A binder for this site on a bacterial response regulator has to suit a chemically mixed surface. A strand offers backbone groups for hydrogen bonding, a neighboring helix carries both greasy and charged side chains, and the surrounding loops are largely polar. Polar groups buried there need partners to replace the water they lose. Nothing here has been tested at the bench: the structures and all changes in binding are model predictions.

Target sequence: MSEQPIDQPNDPSLKQPISIVLIEDNPTDAELTIRALRRGRIGNNIQLLQDGAEALDFLFCRGEYTHRSMRNQPKVILLDLKLPRVSGLEVLRELKSDPRTQMIQLWC

Starting binder, a 113-residue nanobody: DVQLVESGGGLVQPGGSLRLSCAASESISSISALAWYRQGPGEQRELVAVIKADGSTKYADSVKGRFTISRDNAKNMVYLLMSNLRPEDTAVYYCNRKNTYPWGQGTQVTVSS

Co-folded model of the target and the binder:
Amino acid sequence: MSEQPIDQPNDPSLKQPISIVLIEDNPTDAELTIRALRRGRIGNNIQLLQDGAEALDFLFCRGEYTHRSMRNQPKVILLDLKLPRVSGLEVLRELKSDPRTQMIQLWC
Amino acid sequence: DVQLVESGGGLVQPGGSLRLSCAASESISSISALAWYRQGPGEQRELVAVIKADGSTKYADSVKGRFTISRDNAKNMVYLLMSNLRPEDTAVYYCNRKNTYPWGQGTQVTVSS
Repeated sequence: MSEQPIDQPNDPSLKQPISIVLIEDNPTDAELTIRALRRGRIGNNIQLLQDGAEALDFLFCRGEYTHRSMRNQPKVILLDLKLPRVSGLEVLRELKSDPRTQMIQLWC
Repeated sequence: DVQLVESGGGLVQPGGSLRLSCAASESISSISALAWYRQGPGEQRELVAVIKADGSTKYADSVKGRFTISRDNAKNMVYLLMSNLRPEDTAVYYCNRKNTYPWGQGTQVTVSS
């Protein structure tokens, strides 16, 4: 009983903004990826987006995310190119074509 | 960013009611979707209820008509009012922004005859 679960925040240092956006429609793959990301980093807050259209709305502060600021972008985006409805390639194209998002580190 | 802490769980008899609370460390008025999730023994996490910034709500079929999610932006609180509780509602309940990690500690709800 000497170790605490890593996934549970219990101090103020975990009040950081979203640092990682994960775009992944498969819930099993999303869970595995989130678990791996959390094992190495306590301070990483992760936003899961399971739909390419929702991902664009989030990152460009549109639709249900108009309250967000373009100044509060993640440090890294993990993008699954094999999204079933909105192509990951379309998400990639949009992110790379806009100067407000093109500098965000993107891993496919 | 916002830290969310759940409370209000406990032991309740079937048919009973319980209100869960979720206290935010800062303003929630700008958060687009806040959610309650639950995870029962040996089960995967289930989305229970969502409340959006415009006040609209959605519920899992298993709780529709029995649970009510609400938010109080002035107090930075999210609530889950649970009525007509059943043993299958037994779970740890989590409050968070929709699809955001990590989760908080959760609050245990046990419905037992």

Numbering runs sequentially along each chain, with no antibody scheme applied. At the outset, the binder's CDR3 lies along the target strand I46 to L48, while CDR1 and CDR2 meet the target loop bearing E64 and H67. Every substitution is in the binder, and each trial is compared with the working design, the best so far.

The first trial is R97→G + N99→D in CDR3. R97 only grazes target I18, while N99 hydrogen-bonds to target Q47 and L48 and rests against L48. The pair comes out behind in the prediction, and the variant cannot be placed reliably. Glycine may loosen the loop, or aspartate may bring a poorly tolerated charge to the strand; the effects cannot be separated.

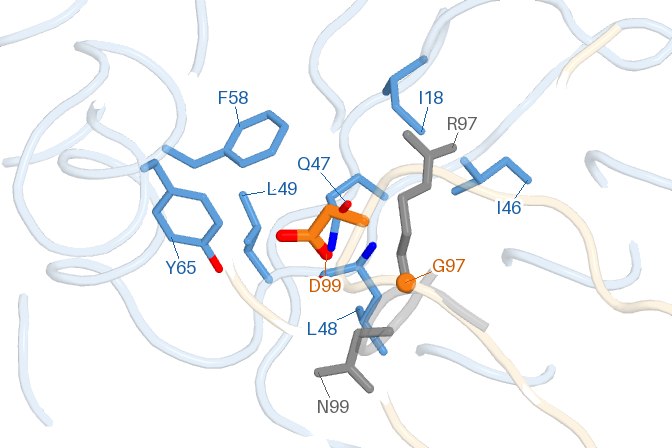
R97→G + N99→D laid onto the earlier pose near target I18, Q47 and L48, with old side chains gray, new ones orange and target residues blue. Dashes in these pictures mark polar contacts in a single prediction; only those that persist from model to model count as bonds in the text.

In CDR1, S30→H + S32→Q replaces serines that lie against target H67 and E64, respectively. Predicted affinity is essentially unchanged, so neither is kept. The binder shifts, with Q32 still against E64 and H30 finding no lasting partner. The larger polar side chains seem to be accommodated without adding anything.

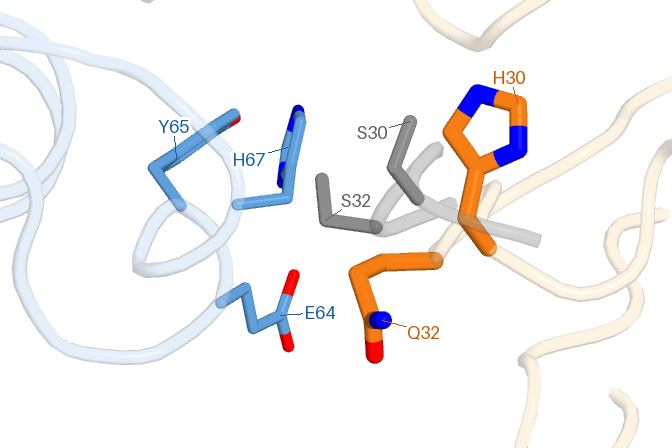
S30→H + S32→Q near target E64, Y65 and H67.

Y101→V + P102→F alters the end of CDR3. Y101 contacts target I34 on the helix and pairs its backbone with target I46, while P102 sits against target R38 and N45. Predicted affinity decreases, and no dependable pose emerges. Valine's shorter reach and the loss of proline's constraint are both plausible causes.

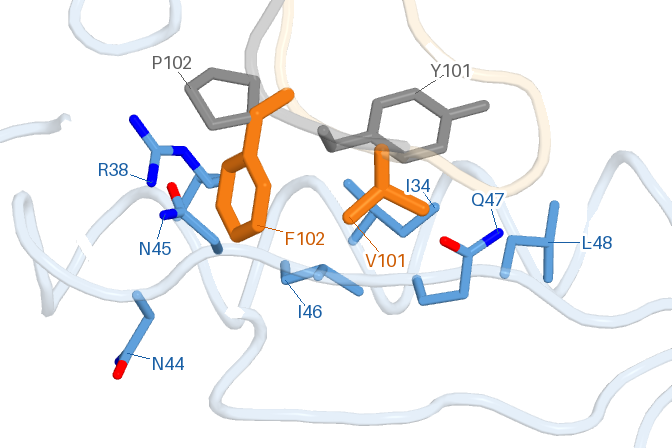
Y101→V + P102→F laid onto the earlier pose near target I34, R38, N45 and I46.

P102→L changes only the proline beside target R38 and N45. This too comes out behind in the prediction, with its placement unresolved. Leucine keeps the hydrophobic character, which suggests that the compact ring or its restraint on the backbone is what matters.

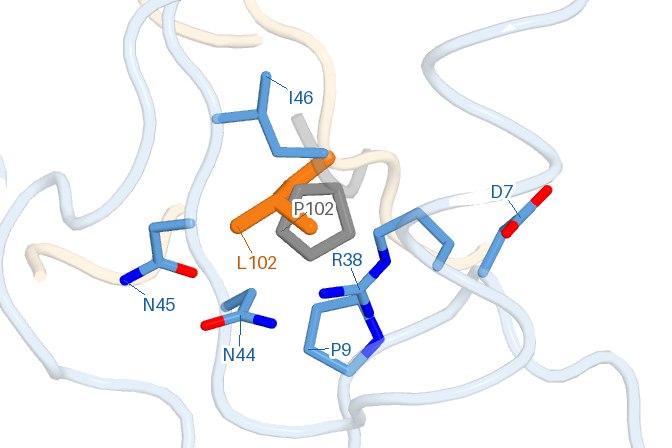
P102→L laid onto the earlier pose near target R38, N44 and N45.

A33→P changes a CDR1 alanine that has no consistent contact with the target. Predicted affinity increases, and the substitution enters the working design. P33 rests against target Y65, although binder S32 loses its contact with target E64. Proline rings pack well on aromatic side chains, and this one may also hold CDR1 in a useful shape.

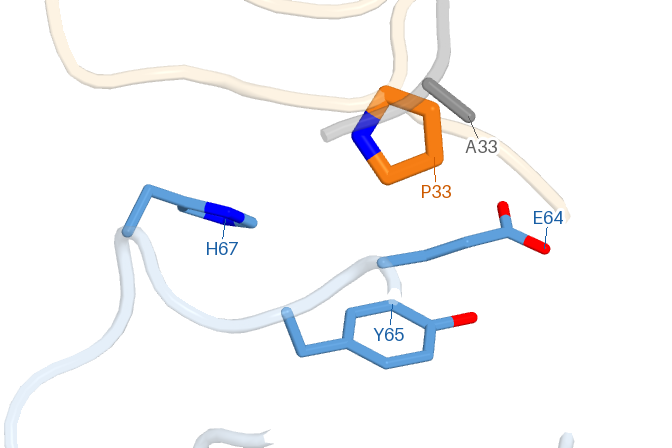
A33→P near target E64, Y65 and H67.

Nearby, I31→L swaps the side chain lying against target Q16 for its isomer. The variant comes out ahead in the prediction and is carried forward. L31 only brushes Q16 in this structure, so the contacts do not explain the gain. Moving the branch point away from the backbone may let the loop settle more easily.

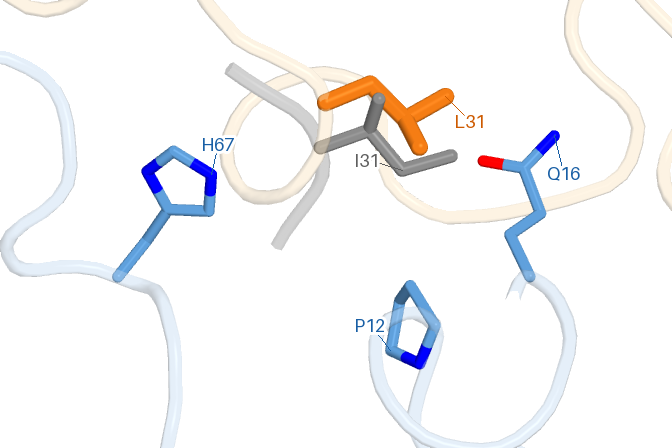
I31→L near target P12, Q16 and H67.

S29→P replaces a CDR1 serine at the fringe of target H67. The prediction comes out about level, and serine stays. P29 makes the same glancing contact, suggesting that stiffening the loop brings little at this peripheral position.

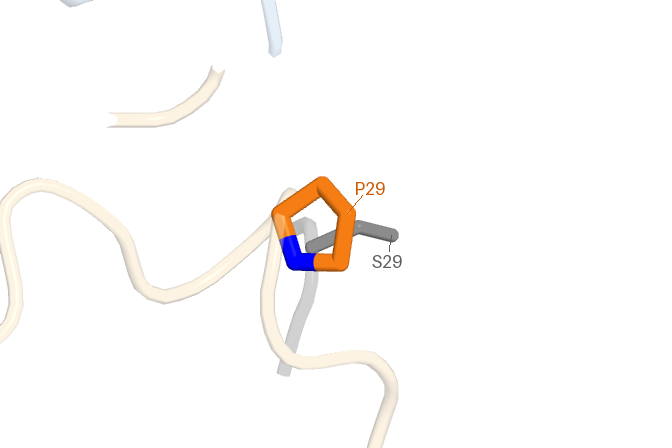
S29→P, with no target residue close enough to be drawn.

N99→V changes a CDR3 residue that now pairs its backbone with target L48, leans on that leucine and hydrogen-bonds to target Q50. Predicted affinity decreases sharply, and there is no trustworthy pose. Valine generally suits strands, but its side chain cannot hydrogen-bond. Together with the earlier aspartate variant, this points tentatively to a need for asparagine's neutral amide.

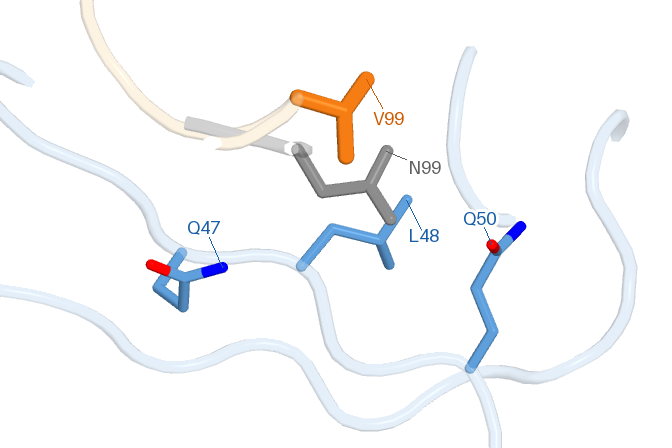
N99→V laid onto the earlier pose near target Q47, L48 and Q50.

S30→W replaces a serine that at this stage touches target P12 and makes a backbone hydrogen bond with target H67. It comes out behind in the prediction. W30 still reaches P12, but the H67 bond disappears, as does the bond from binder N99 to target Q50. The bulky indole probably nudges the binder out of position.

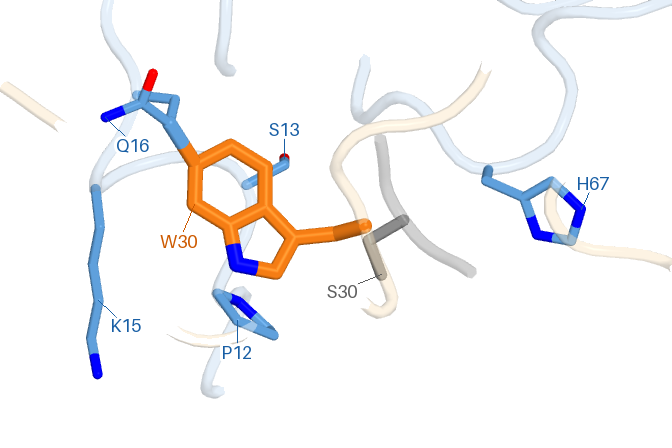
S30→W near target P12, Q16 and H67.

S27→A + T100→F spans two loops. S27 in CDR1 has no regular target partner, and T100 in CDR3 hydrogen-bonds to target Q47. Predicted affinity increases greatly, and both substitutions join the working design. A27 stays out of contact, while F100 spreads across target N45, I46 and Q47. Covering the strand with a broad ring may be worth more than the lost hydrogen bond, though this trial alone cannot divide the credit.

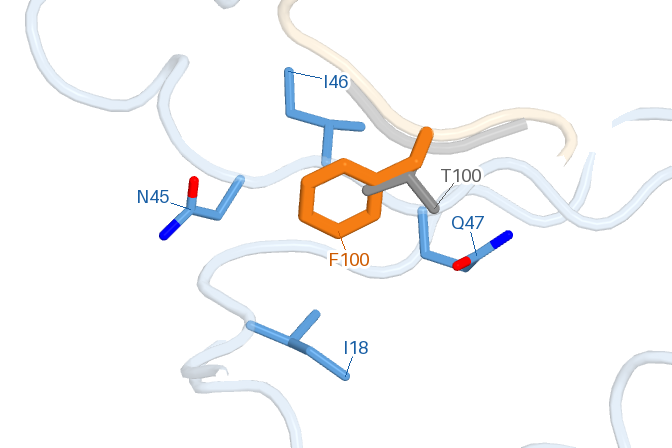
T100→F near target I18, N45, I46 and Q47.

P33→W exchanges the proline on target Y65 for a large aromatic residue. The variant falls far behind in the prediction. W33 leaves Y65 and merely skims target E64, and binder S30 and S32 lose their backbone hydrogen bonds with target H67. New contacts, including a salt bridge from binder K98 to target E54, do not compensate. Tryptophan seems to disturb the seating of CDR1.

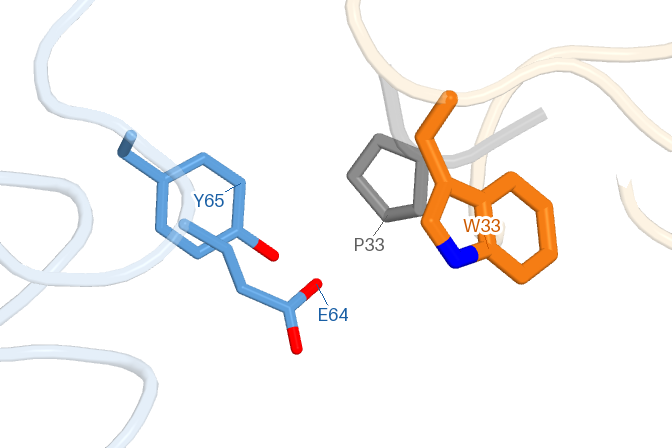
P33→W near target E64 and Y65.

Y101→R changes the tyrosine that lies on target I34 and now pairs its backbone with target N45 and I46. Predicted affinity decreases steeply. R101 forms a salt bridge with target E31, touches I34 and I46, and keeps the backbone bond to I46, but loses the one to N45. An exposed charge pair is probably a poor trade for an aromatic ring on this hydrophobic patch.

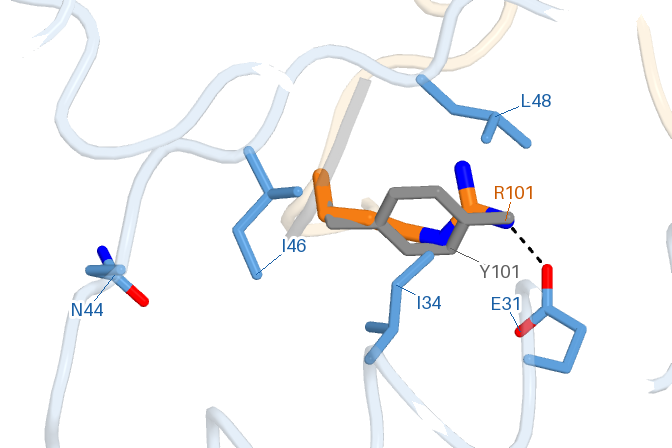
Y101→R near target E31, I34 and I46.

F100→T removes the ring covering target N45, I46 and Q47 while leaving binder A27 in place. The reversal comes out behind in the prediction. Threonine regains its hydrogen bond to Q47 and binder P102 meets target R38, but binder V2 and S30 lose touch with target Q16. This isolates phenylalanine as a contributor to the earlier gain, without showing that it supplies all of it.

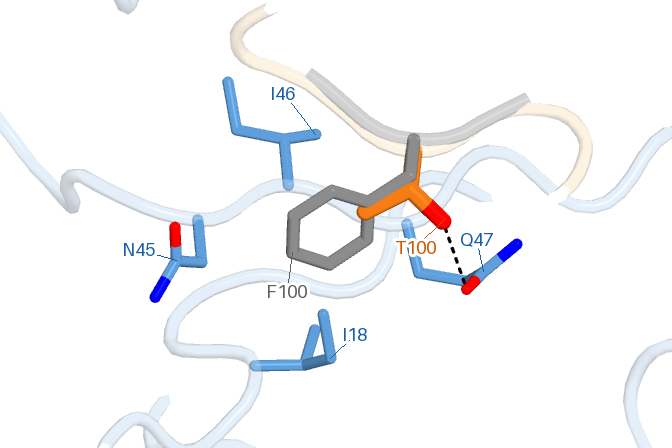
F100→T near target I18, N45, I46 and Q47.

Y101→P puts proline where tyrosine contacts target I34 and bonds through its backbone to target N45 and I46. A large decrease in predicted affinity follows, and the complex has no well-defined arrangement. Proline lacks both the aromatic ring and the backbone NH used in strand pairing, so it probably undermines both roles.

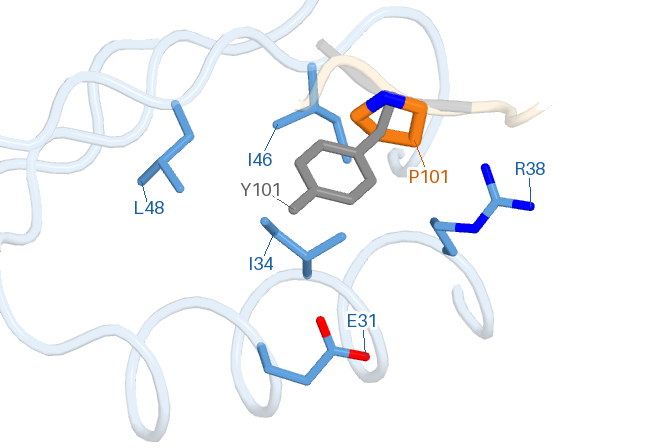
Y101→P laid onto the earlier pose near target I34, I46 and L48.

L31→F + F100→V changes the leucine, now settled against target Q16, and the ring across target N45 to Q47. The pair comes out well behind in the prediction. F31 finds no stable contact, and V100 touches target I18 and Q47. Binder K98 gains a salt bridge with target E64, but the hydrogen bonds from binder S30 to target Q16 and binder N99 to target Q50 go. Reduced strand coverage would fit the threonine result, although F31 may share the blame.

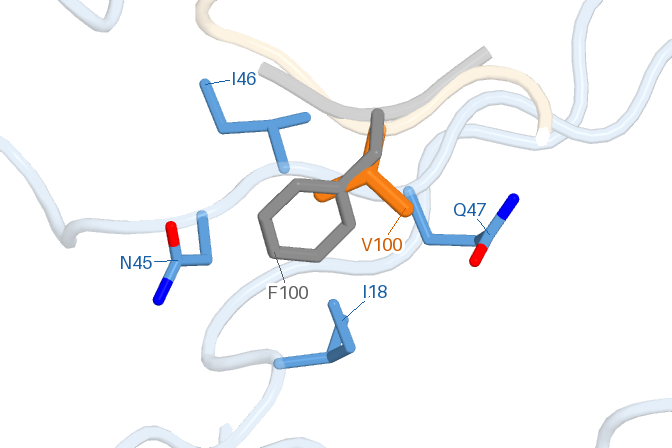
F100→V near target I18, N45, I46 and Q47.

P33→G + A53→I changes the proline on target Y65 and a CDR2 alanine that scarcely reaches target E64. Predicted affinity decreases by a wide margin. G33 is out of contact and I53 lies against target H67, which loses its backbone hydrogen bonds with binder S30 and S32. The bond from binder N99 to target Q50 also goes. Glycine may slacken CDR1, or isoleucine may crowd it away from H67.

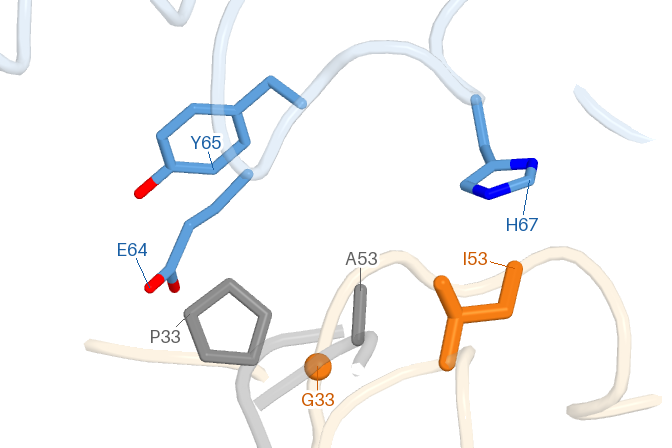
P33→G + A53→I near target E64, Y65 and H67.

K98→D reverses the charge of a CDR3 residue that makes a backbone hydrogen bond with target Q47. It lands far behind in the prediction. The binder adopts another pose, with D98 against target F58 and hydrogen-bonded to target H67. Aspartate may be repelled by target E54 and E64, which the lysine reaches in other variants, so a residue that bonds through its backbone can still need the appropriate charge.

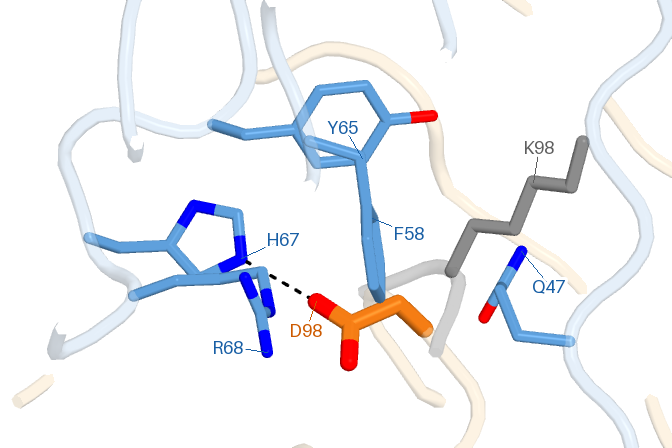
K98→D with the old binder laid onto the new pose, near target Q47, F58 and H67.

S30→D replaces a serine that now hydrogen-bonds to target Q16 and, through the backbone, to target H67. Predicted affinity holds about steady, and serine is retained. D30 gives up the Q16 bond but keeps the H67 bond. The serine hydroxyl therefore appears dispensable, and a small charged side chain is tolerated here.

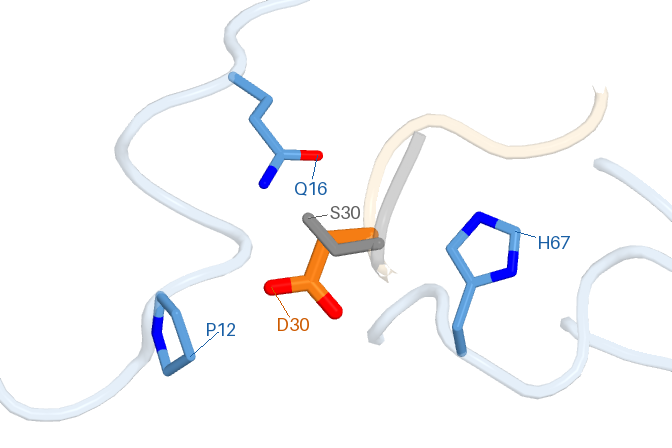
S30→D near target P12, Q16 and H67.

P33→L offers a flexible aliphatic side chain in place of the proline on target Y65. It comes out behind in the prediction. L33 still contacts Y65, and a few contacts appear elsewhere, but binder S30 and S32 again lose their backbone bonds with target H67. Every replacement of this proline shares that loss, suggesting that it shapes the loop as well as touching the tyrosine.

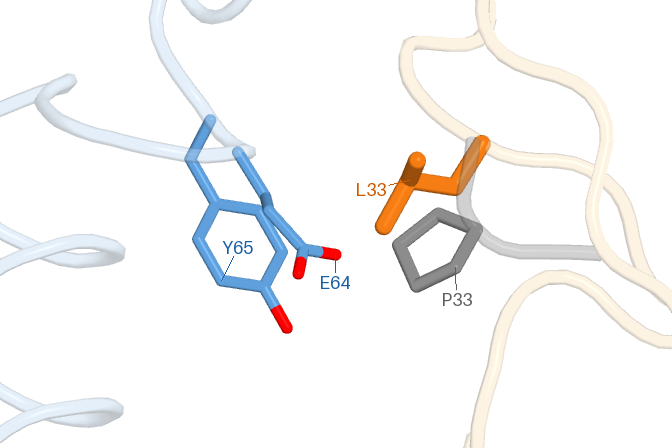
P33→L near target E64 and Y65.

The best design overall is the one reached with S27→A + T100→F, carrying S27→A + I31→L + A33→P + T100→F relative to the start. It comes out far ahead of the starting nanobody in the prediction, with a confidently modelled interface.

Final sequence: DVQLVESGGGLVQPGGSLRLSCAASEAISSLSPLAWYRQGPGEQRELVAVIKADGSTKYADSVKGRFTISRDNAKNMVYLLMSNLRPEDTAVYYCNRKNFYPWGQGTQVTVSS

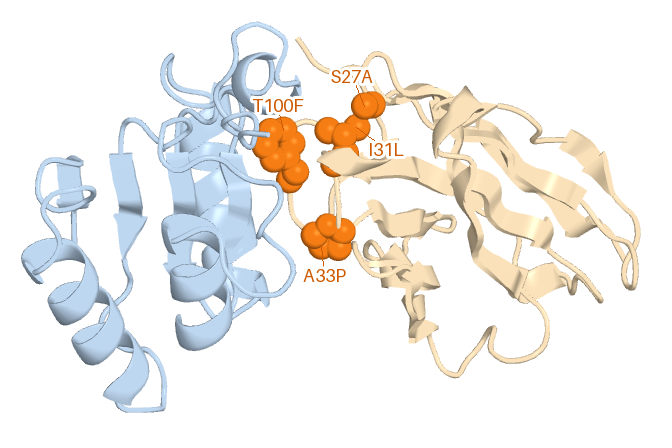
The final complex, with the target pale blue, the binder pale orange and side chains that differ from the start shown as orange spheres.

Against this target, the predictions favor a CDR3 that pairs its backbone with the stretch from target N45 to L48 and covers the adjoining surface with aromatic rings. Binder position 100 does best as phenylalanine across target N45 to Q47, and position 101 as tyrosine on target I34. Binder N99 supplies a neutral polar side chain near target L48 and Q50, K98 is preferred to an acid, and P102 is worth keeping.

In CDR1, the predictions favor proline at binder position 33 against target Y65 and leucine at 31 by target Q16, with the backbone at 30 and 32 bonded to target H67. Position 30 accepts small polar side chains and 29 tolerates proline, while the value of A27 remains unresolved. Binder V2 and E26 touch target Q16 and K15 but are untested.

The predictions argue against tryptophan at binder 30 or 33, an acid at 98, valine at 99, small side chains at 100, and arginine or proline at 101. New salt bridges appear only in variants that fall behind, so the modelled interface is better served by preserving its backbone hydrogen bonds and ring packing than by trading them for charge pairs.